# Substitutions in a nanobody against a TubC docking domain

The target is a TubC N-terminal docking domain-containing protein from Thermaceae.

Target sequence: MRTEMEEFLRLLEEASVVRVDGTGQYYLLRHPEVGWRLYQKGIEAAFLLAEGEKALYWAPEFRVPLPEVV

Starting nanobody, numbered sequentially: QVQLQESGGGTVQPGGSLKLSCSAAPETASRFEAMGWFRQAPGQEREFVAGIYLRAGITYYADSVKGRFTISRDNAMNAVYLQMNSVKAEDTAVYYCAAQVVGGAVRREENYDYWGQGTQVTVSS

Folding the sequences together gives this model.
């Protein structure tokens, strides 16, 4: 079974779109199979914060820039 | 205009090792969120080799170099390195360093804003 960190790293590698905040802690990604996801990456764990439209809505609150075309 | 300075290219025997370096001025590099290495062999399209998200330290590699090459960063995050081990003839190429200001997918060439002029690596018997 994949941990949430392992899932995050796999999705990040395969994503069609990635955006990262300036500290490298928050990641907005679009993956062909799961759609939009917003993650917080900690030192040893990753946390799914939002999916779909909510990921796009919350990304600016974590200083993750949106892509030019959503 | 940002200038990325590549160094460390040269000739190496098959099975040997070589370390490439790429740096920019600290005030410029502080704006980069990701950096990567690409390569282009004669008659081929430029291809992704390795990439790093500078602050998180997350790295990705092309399948052709996994286990042989390592991308790393210095502590000041104004330079990245490519350690090339167990080199093969097919690694012969011009190697380009590149940087992203806004971090995107590291494998995608179009996400890189700044490019070095390239450094030649030749693997020769």

All structures and binding effects described here are inferred by computation, not measured.

## Y53M and G104W

Y53M with G104W gives a large predicted loss. In the parent sequence, Y53 of CDR2 rests against target L12 and V20, while G104 of CDR3 only grazes target V18 and R19. The mutant removes one aromatic ring and adds another where there was no side chain, and it cannot be placed reliably on the target.

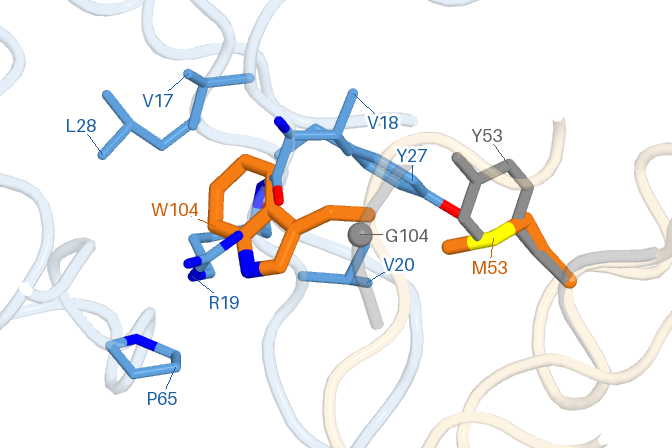
Y53M and G104W overlaid on the parent pose near target V18, R19 and V20, with old side chains gray, new ones orange and target residues blue. In every panel, a dashed line is a polar contact in that particular model; a bond that most other predictions lack is treated as absent in the text.

## I58Q and G103S

Together, I58Q and G103S are predicted to destabilize the complex greatly. Binder I58, in CDR2, nestles among target F8, L9, L12 and K41, and G103 hydrogen-bonds to target V20, backbone to backbone. No dependable pose remains. Glutamine may be too polar for this largely hydrophobic patch, or serine may disturb the backbone pairing.

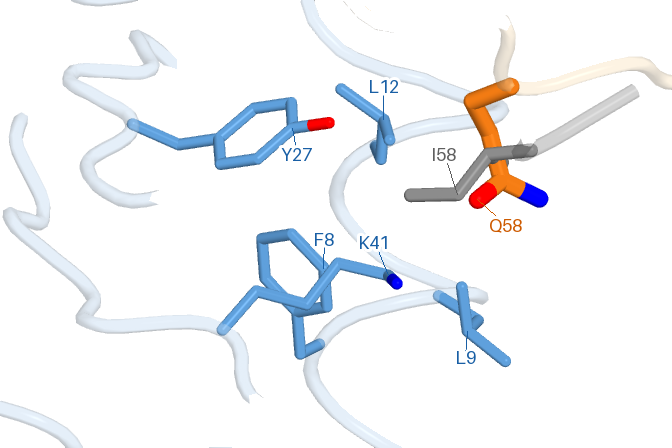
I58Q beside target F8, L9, L12 and K41.

## R107H and R108P

A large predicted loss follows R107H and R108P in CDR3. Binder R107 forms a salt bridge with target E13, whereas R108 merely brushes target S16. The mutant's placement is uncertain. Histidine is shorter than arginine and mostly neutral, and proline restricts the backbone, so either could be responsible.

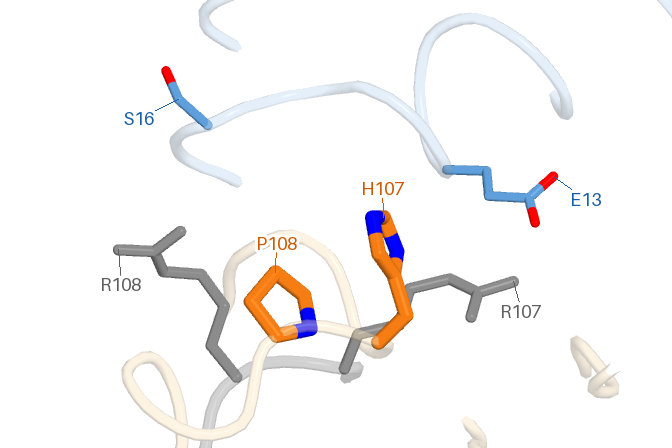
R107H and R108P near target E13 and S16.

## Y60F and R107Y

The Y60F, R107Y mutant is predicted to be far less stable as a complex. Binder Y60, in CDR2, lies against target L12 and E13 and hydrogen-bonds to the backbone of target L9. Phenylalanine lacks the hydroxyl for that bond, and tyrosine lacks the charge for the E13 salt bridge, which may explain why no convincing pose emerges.

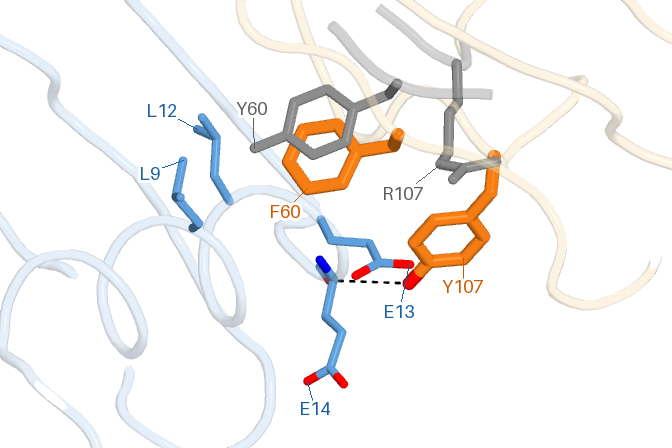
Y60F and R107Y beside target L9, L12 and E13.

## R55S and G104L

Combining R55S with G104L brings a large predicted loss. Binder R55, in CDR2, reaches a target loop, hydrogen-bonding to the G22 backbone and leaning on T23. Serine may be too short to do so, but the pose is unresolved and the added leucine could also contribute.

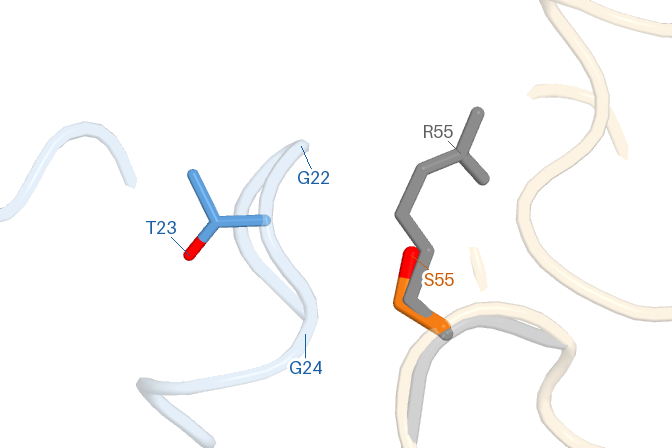
R55S overlaid on the parent pose near target G22, T23 and G24.

## Y53R and A105G

Y53R and A105G are predicted to destabilize the complex severely, leaving no trustworthy pose. Arginine brings a charge to the site facing hydrophobic target L12 and V20. Glycine removes a CDR3 methyl group that skims target A15 and V18, and may loosen the loop.

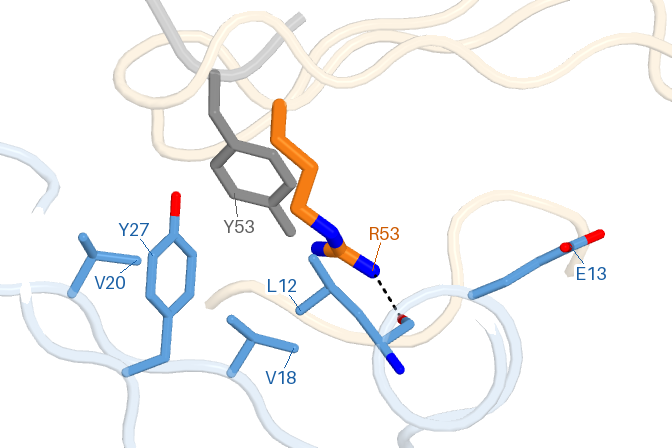
Y53R near target L12, V18 and V20.

## I58Y and G104M

For I58Y with G104M, the predicted loss is large. The mutant has no well-defined position on the target. Tyrosine may be too bulky for the space isoleucine fills beside target F8, L9 and L12, although its effect cannot be separated from that of methionine.

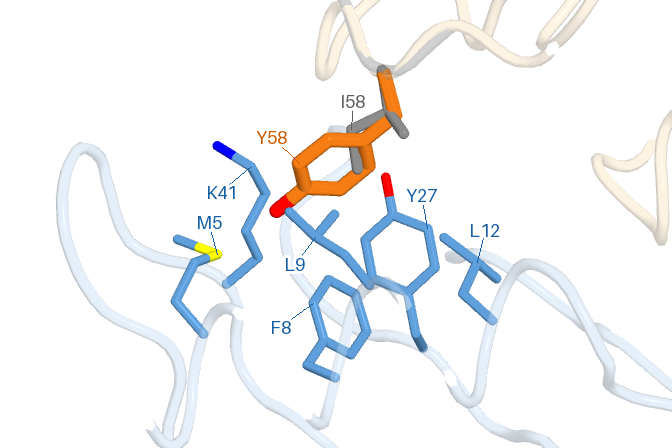
I58Y overlaid on the parent pose near target F8, L9 and L12.

## A56Y and I58R

A56Y and I58R together produce a large predicted loss. Both CDR2 positions contact target K41 in the parent sequence. Tyrosine could crowd this area, and arginine would bring a like charge toward that lysine, but the pose is too uncertain to confirm either idea.

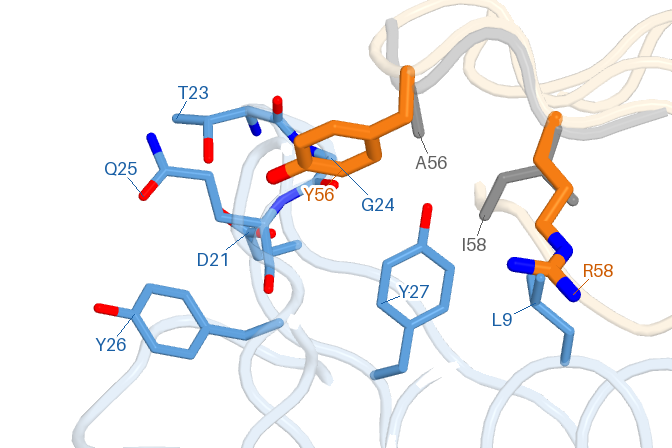
A56Y and I58R overlaid on the parent pose near target L9, T23 and Y27.

## Y60I and G104L

The complex is predicted to be greatly destabilized by Y60I and G104L. Isoleucine is hydrophobic but cannot reproduce the tyrosine's hydrogen bond to target L9. With no reliable pose, and leucine also added near target V18 and R19, the cause stays open.

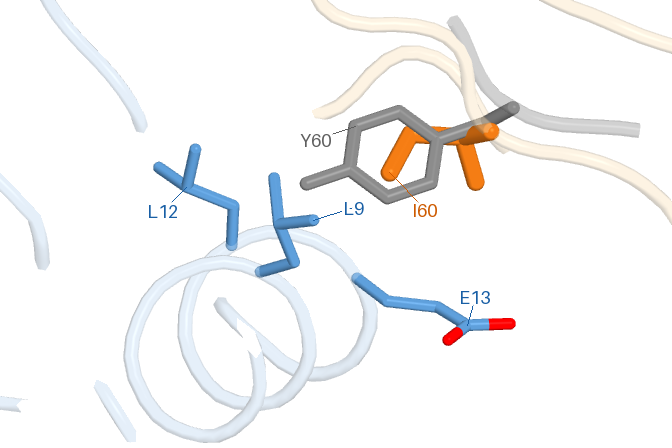
Y60I beside target L9, L12 and E13.

## A34V and T59A

A34V with T59A gives a large predicted gain, and this mutant becomes the parent sequence. Neither position 34 in CDR1 nor 59 in CDR2 touches the target consistently, before or after. Elsewhere, binder E33 comes to rest on target V20, while Y53 leaves V20 and now lies against target L12 and V18. These shifts do not readily explain the gain. The substitutions may act indirectly, by positioning the neighboring loop residues.

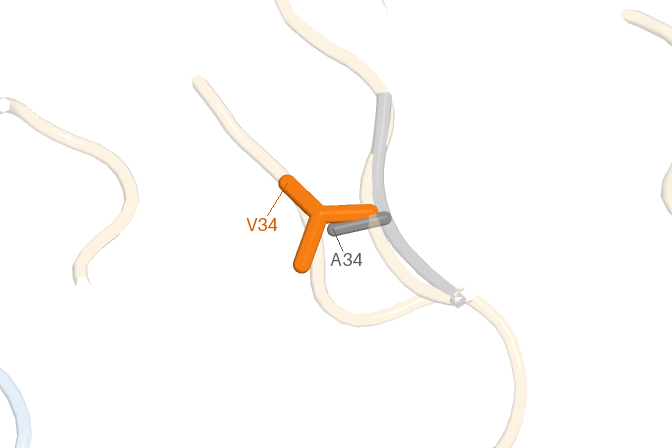
A34V, with no target residue close enough to be drawn.

## Y60G and G103R

A large predicted loss accompanies Y60G and G103R. Glycine strips away the ring that covers target L12 and E13, and arginine adds a long side chain where the binder backbone meets target V20. Either could account for the lack of a settled pose.

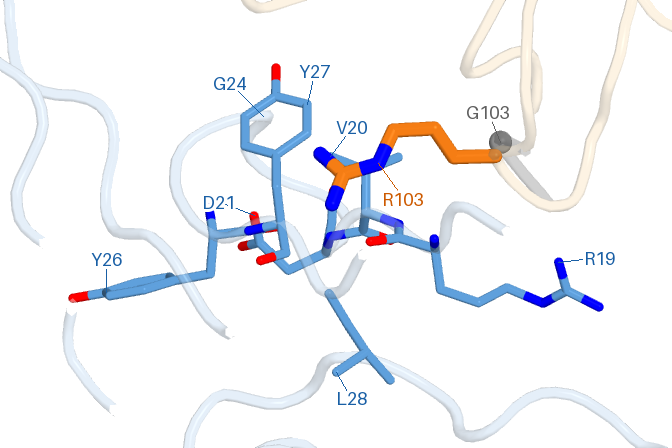
G103R overlaid on the parent pose near target R19, V20 and D21.

## Y53F and G104Y

Y53F paired with G104Y is predicted to destabilize the complex sharply. Phenylalanine retains the ring that faces target L12 and V18, losing only a hydroxyl, while tyrosine adds bulk near target R19. The mutant cannot be positioned with any certainty, so the two effects remain entangled.

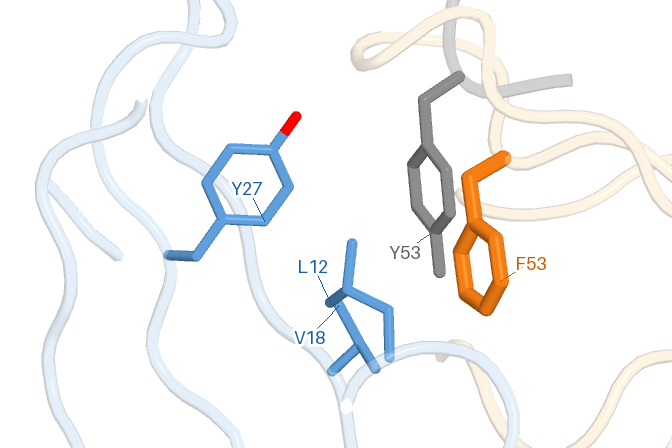
Y53F near target L12, V18 and Y27.

## A56Q and V102M

With A56Q and V102M, the result is a large predicted loss. Binder A56 touches target K41, and V102 in CDR3 lightly contacts target R19 and P65. Both replacements are longer and might crowd the interface, though no credible pose is available to show this.

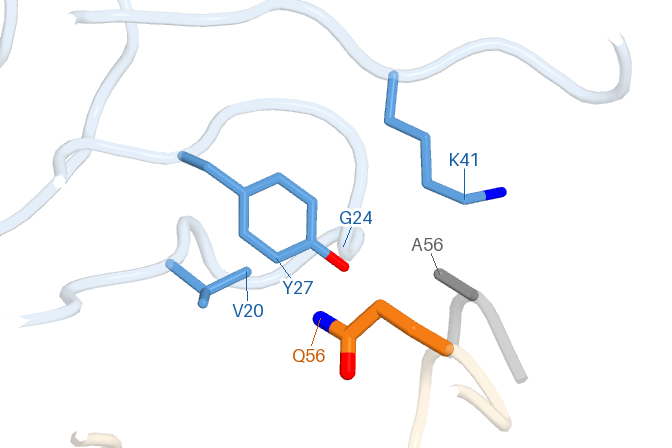
A56Q near target V20, Y27 and K41.

## Y53F and A105T

Y53F and A105T yield a large predicted loss. Binder F53 keeps the contacts with target L12 and V18, and T105 gains hydrogen bonds to the backbone of target A15. The pose shifts, however. Binder E33 trades target V20 for a salt bridge with target R19, R55 leaves target T23 for contacts with D21 and G22, and A56 loses target K41. The new polar bonds apparently fail to offset the cost of the substitutions or the rearrangement.

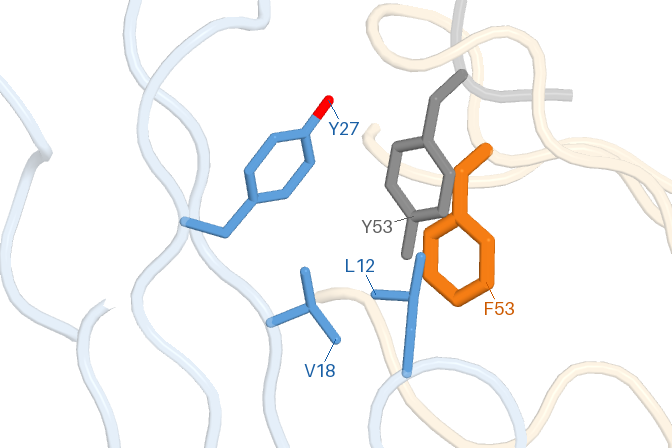
Y53F beside target L12, V18 and Y27.

## E33Q and Y53F

E33Q with Y53F is predicted to destabilize the complex considerably. In CDR1, Q33 hydrogen-bonds to the backbone of target V20 and D21, where E33 simply lay against V20. Binder F53 adds target V20 and Y27 to its partners. These richer contacts do not explain the loss. Every Y53F mutant fares badly, suggesting a role for the hydroxyl, but none tests it alone.

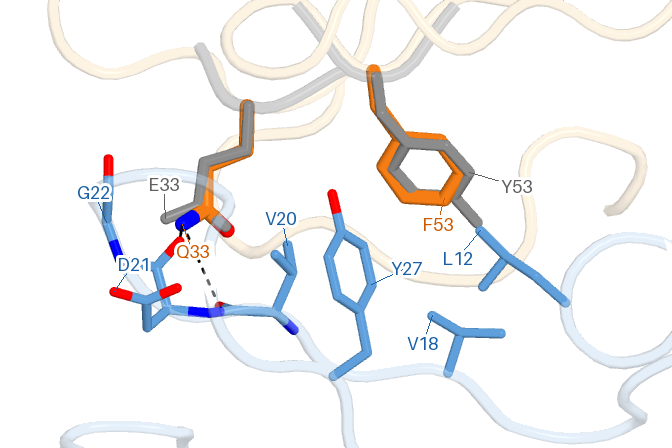
E33Q and Y53F beside target L12, V20, D21 and Y27.

## G104K and R108H

G104K and R108H bring a clear predicted gain, and both enter the parent sequence. Binder K104 lies along target R19 despite their like charges, while H108 gives up the faint contact with target S16. Binder A105 settles against target V18, Y53 moves from V18 back to V20, and A56 loses target K41. Lysine's long hydrocarbon stem may supply packing that outweighs the repulsion, though R108H could share the credit. Position 104 evidently need not be glycine.

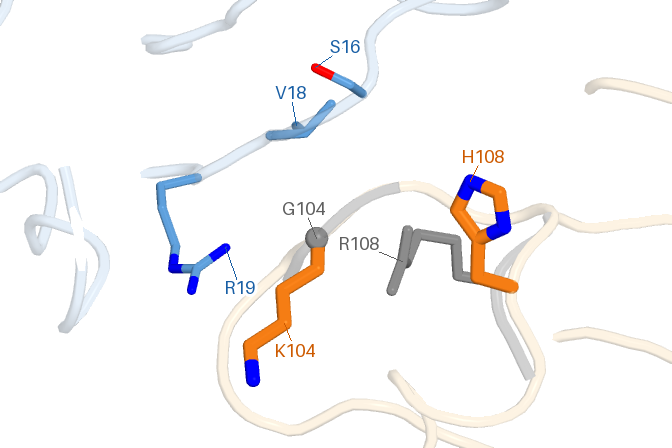
G104K and R108H near target S16, V18 and R19.

## Y60N and K104M

The predicted loss from Y60N and K104M is large. Binder M104 still lies against target R19, now without the like charge, and Y53 regains target V18. Binder N60 keeps contact with target E13 but loses both target L12 and the hydrogen bond to target L9. The missing tyrosine is the likelier cause, consistent with the other mutants at position 60.

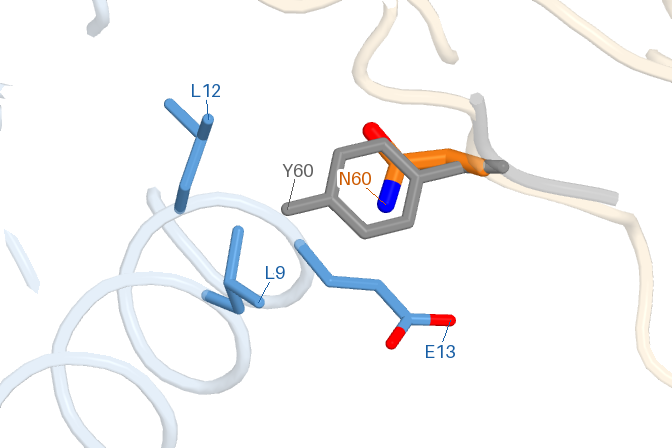
Y60N beside target L9, L12 and E13.

## What the target asks of a binder

The best design carries A34V, T59A, G104K and R108H, and is predicted to form a far more stable complex than the starting nanobody.

Final sequence: QVQLQESGGGTVQPGGSLKLSCSAAPETASRFEVMGWFRQAPGQEREFVAGIYLRAGIAYYADSVKGRFTISRDNAMNAVYLQMNSVKAEDTAVYYCAAQVVGKAVRHEENYDYWGQGTQVTVSS

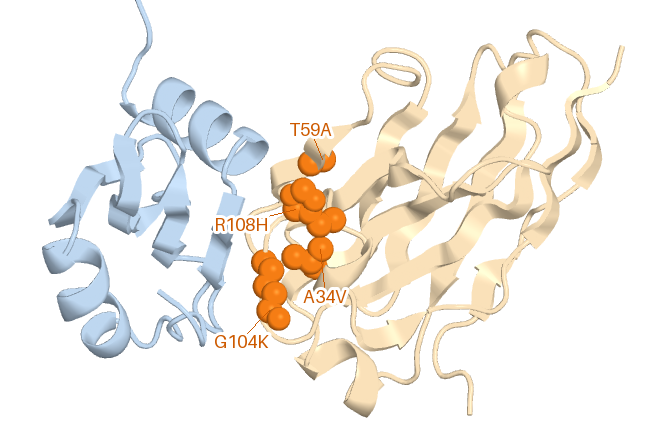
The final complex, with the target pale blue, the binder pale orange and side chains that differ from the start as orange spheres.

The predictions favor a hydrophobic and aromatic CDR2 face. Binder I58 supplies a branched nonpolar side chain for target F8, L9, L12 and K41. Y53 covers target L12, V20 and Y27, and Y60 combines a ring against target L12 and E13 with a hydrogen bond to the L9 backbone.

Around this core, the modelled interface pairs target E13 with positive charges from binder R107 and framework K66. Binder R55 reaches the backbone of target G22, a residue that E33 also touches. In CDR3, G103 bonds to the backbone of target V20, the small A105 meets target V18, and the long K104 lies along target R19. V34 and A59 are favored as a pair, without steady target contact.

Because substitutions come in pairs, individual preferences are inferences. The predictions nonetheless argue against replacing either tyrosine, putting polar or bulky residues at 58, enlarging 56 or 103, or removing the arginines at 55 and 107. They also caution against judging a design by added hydrogen bonds alone, since these can accompany a large predicted loss.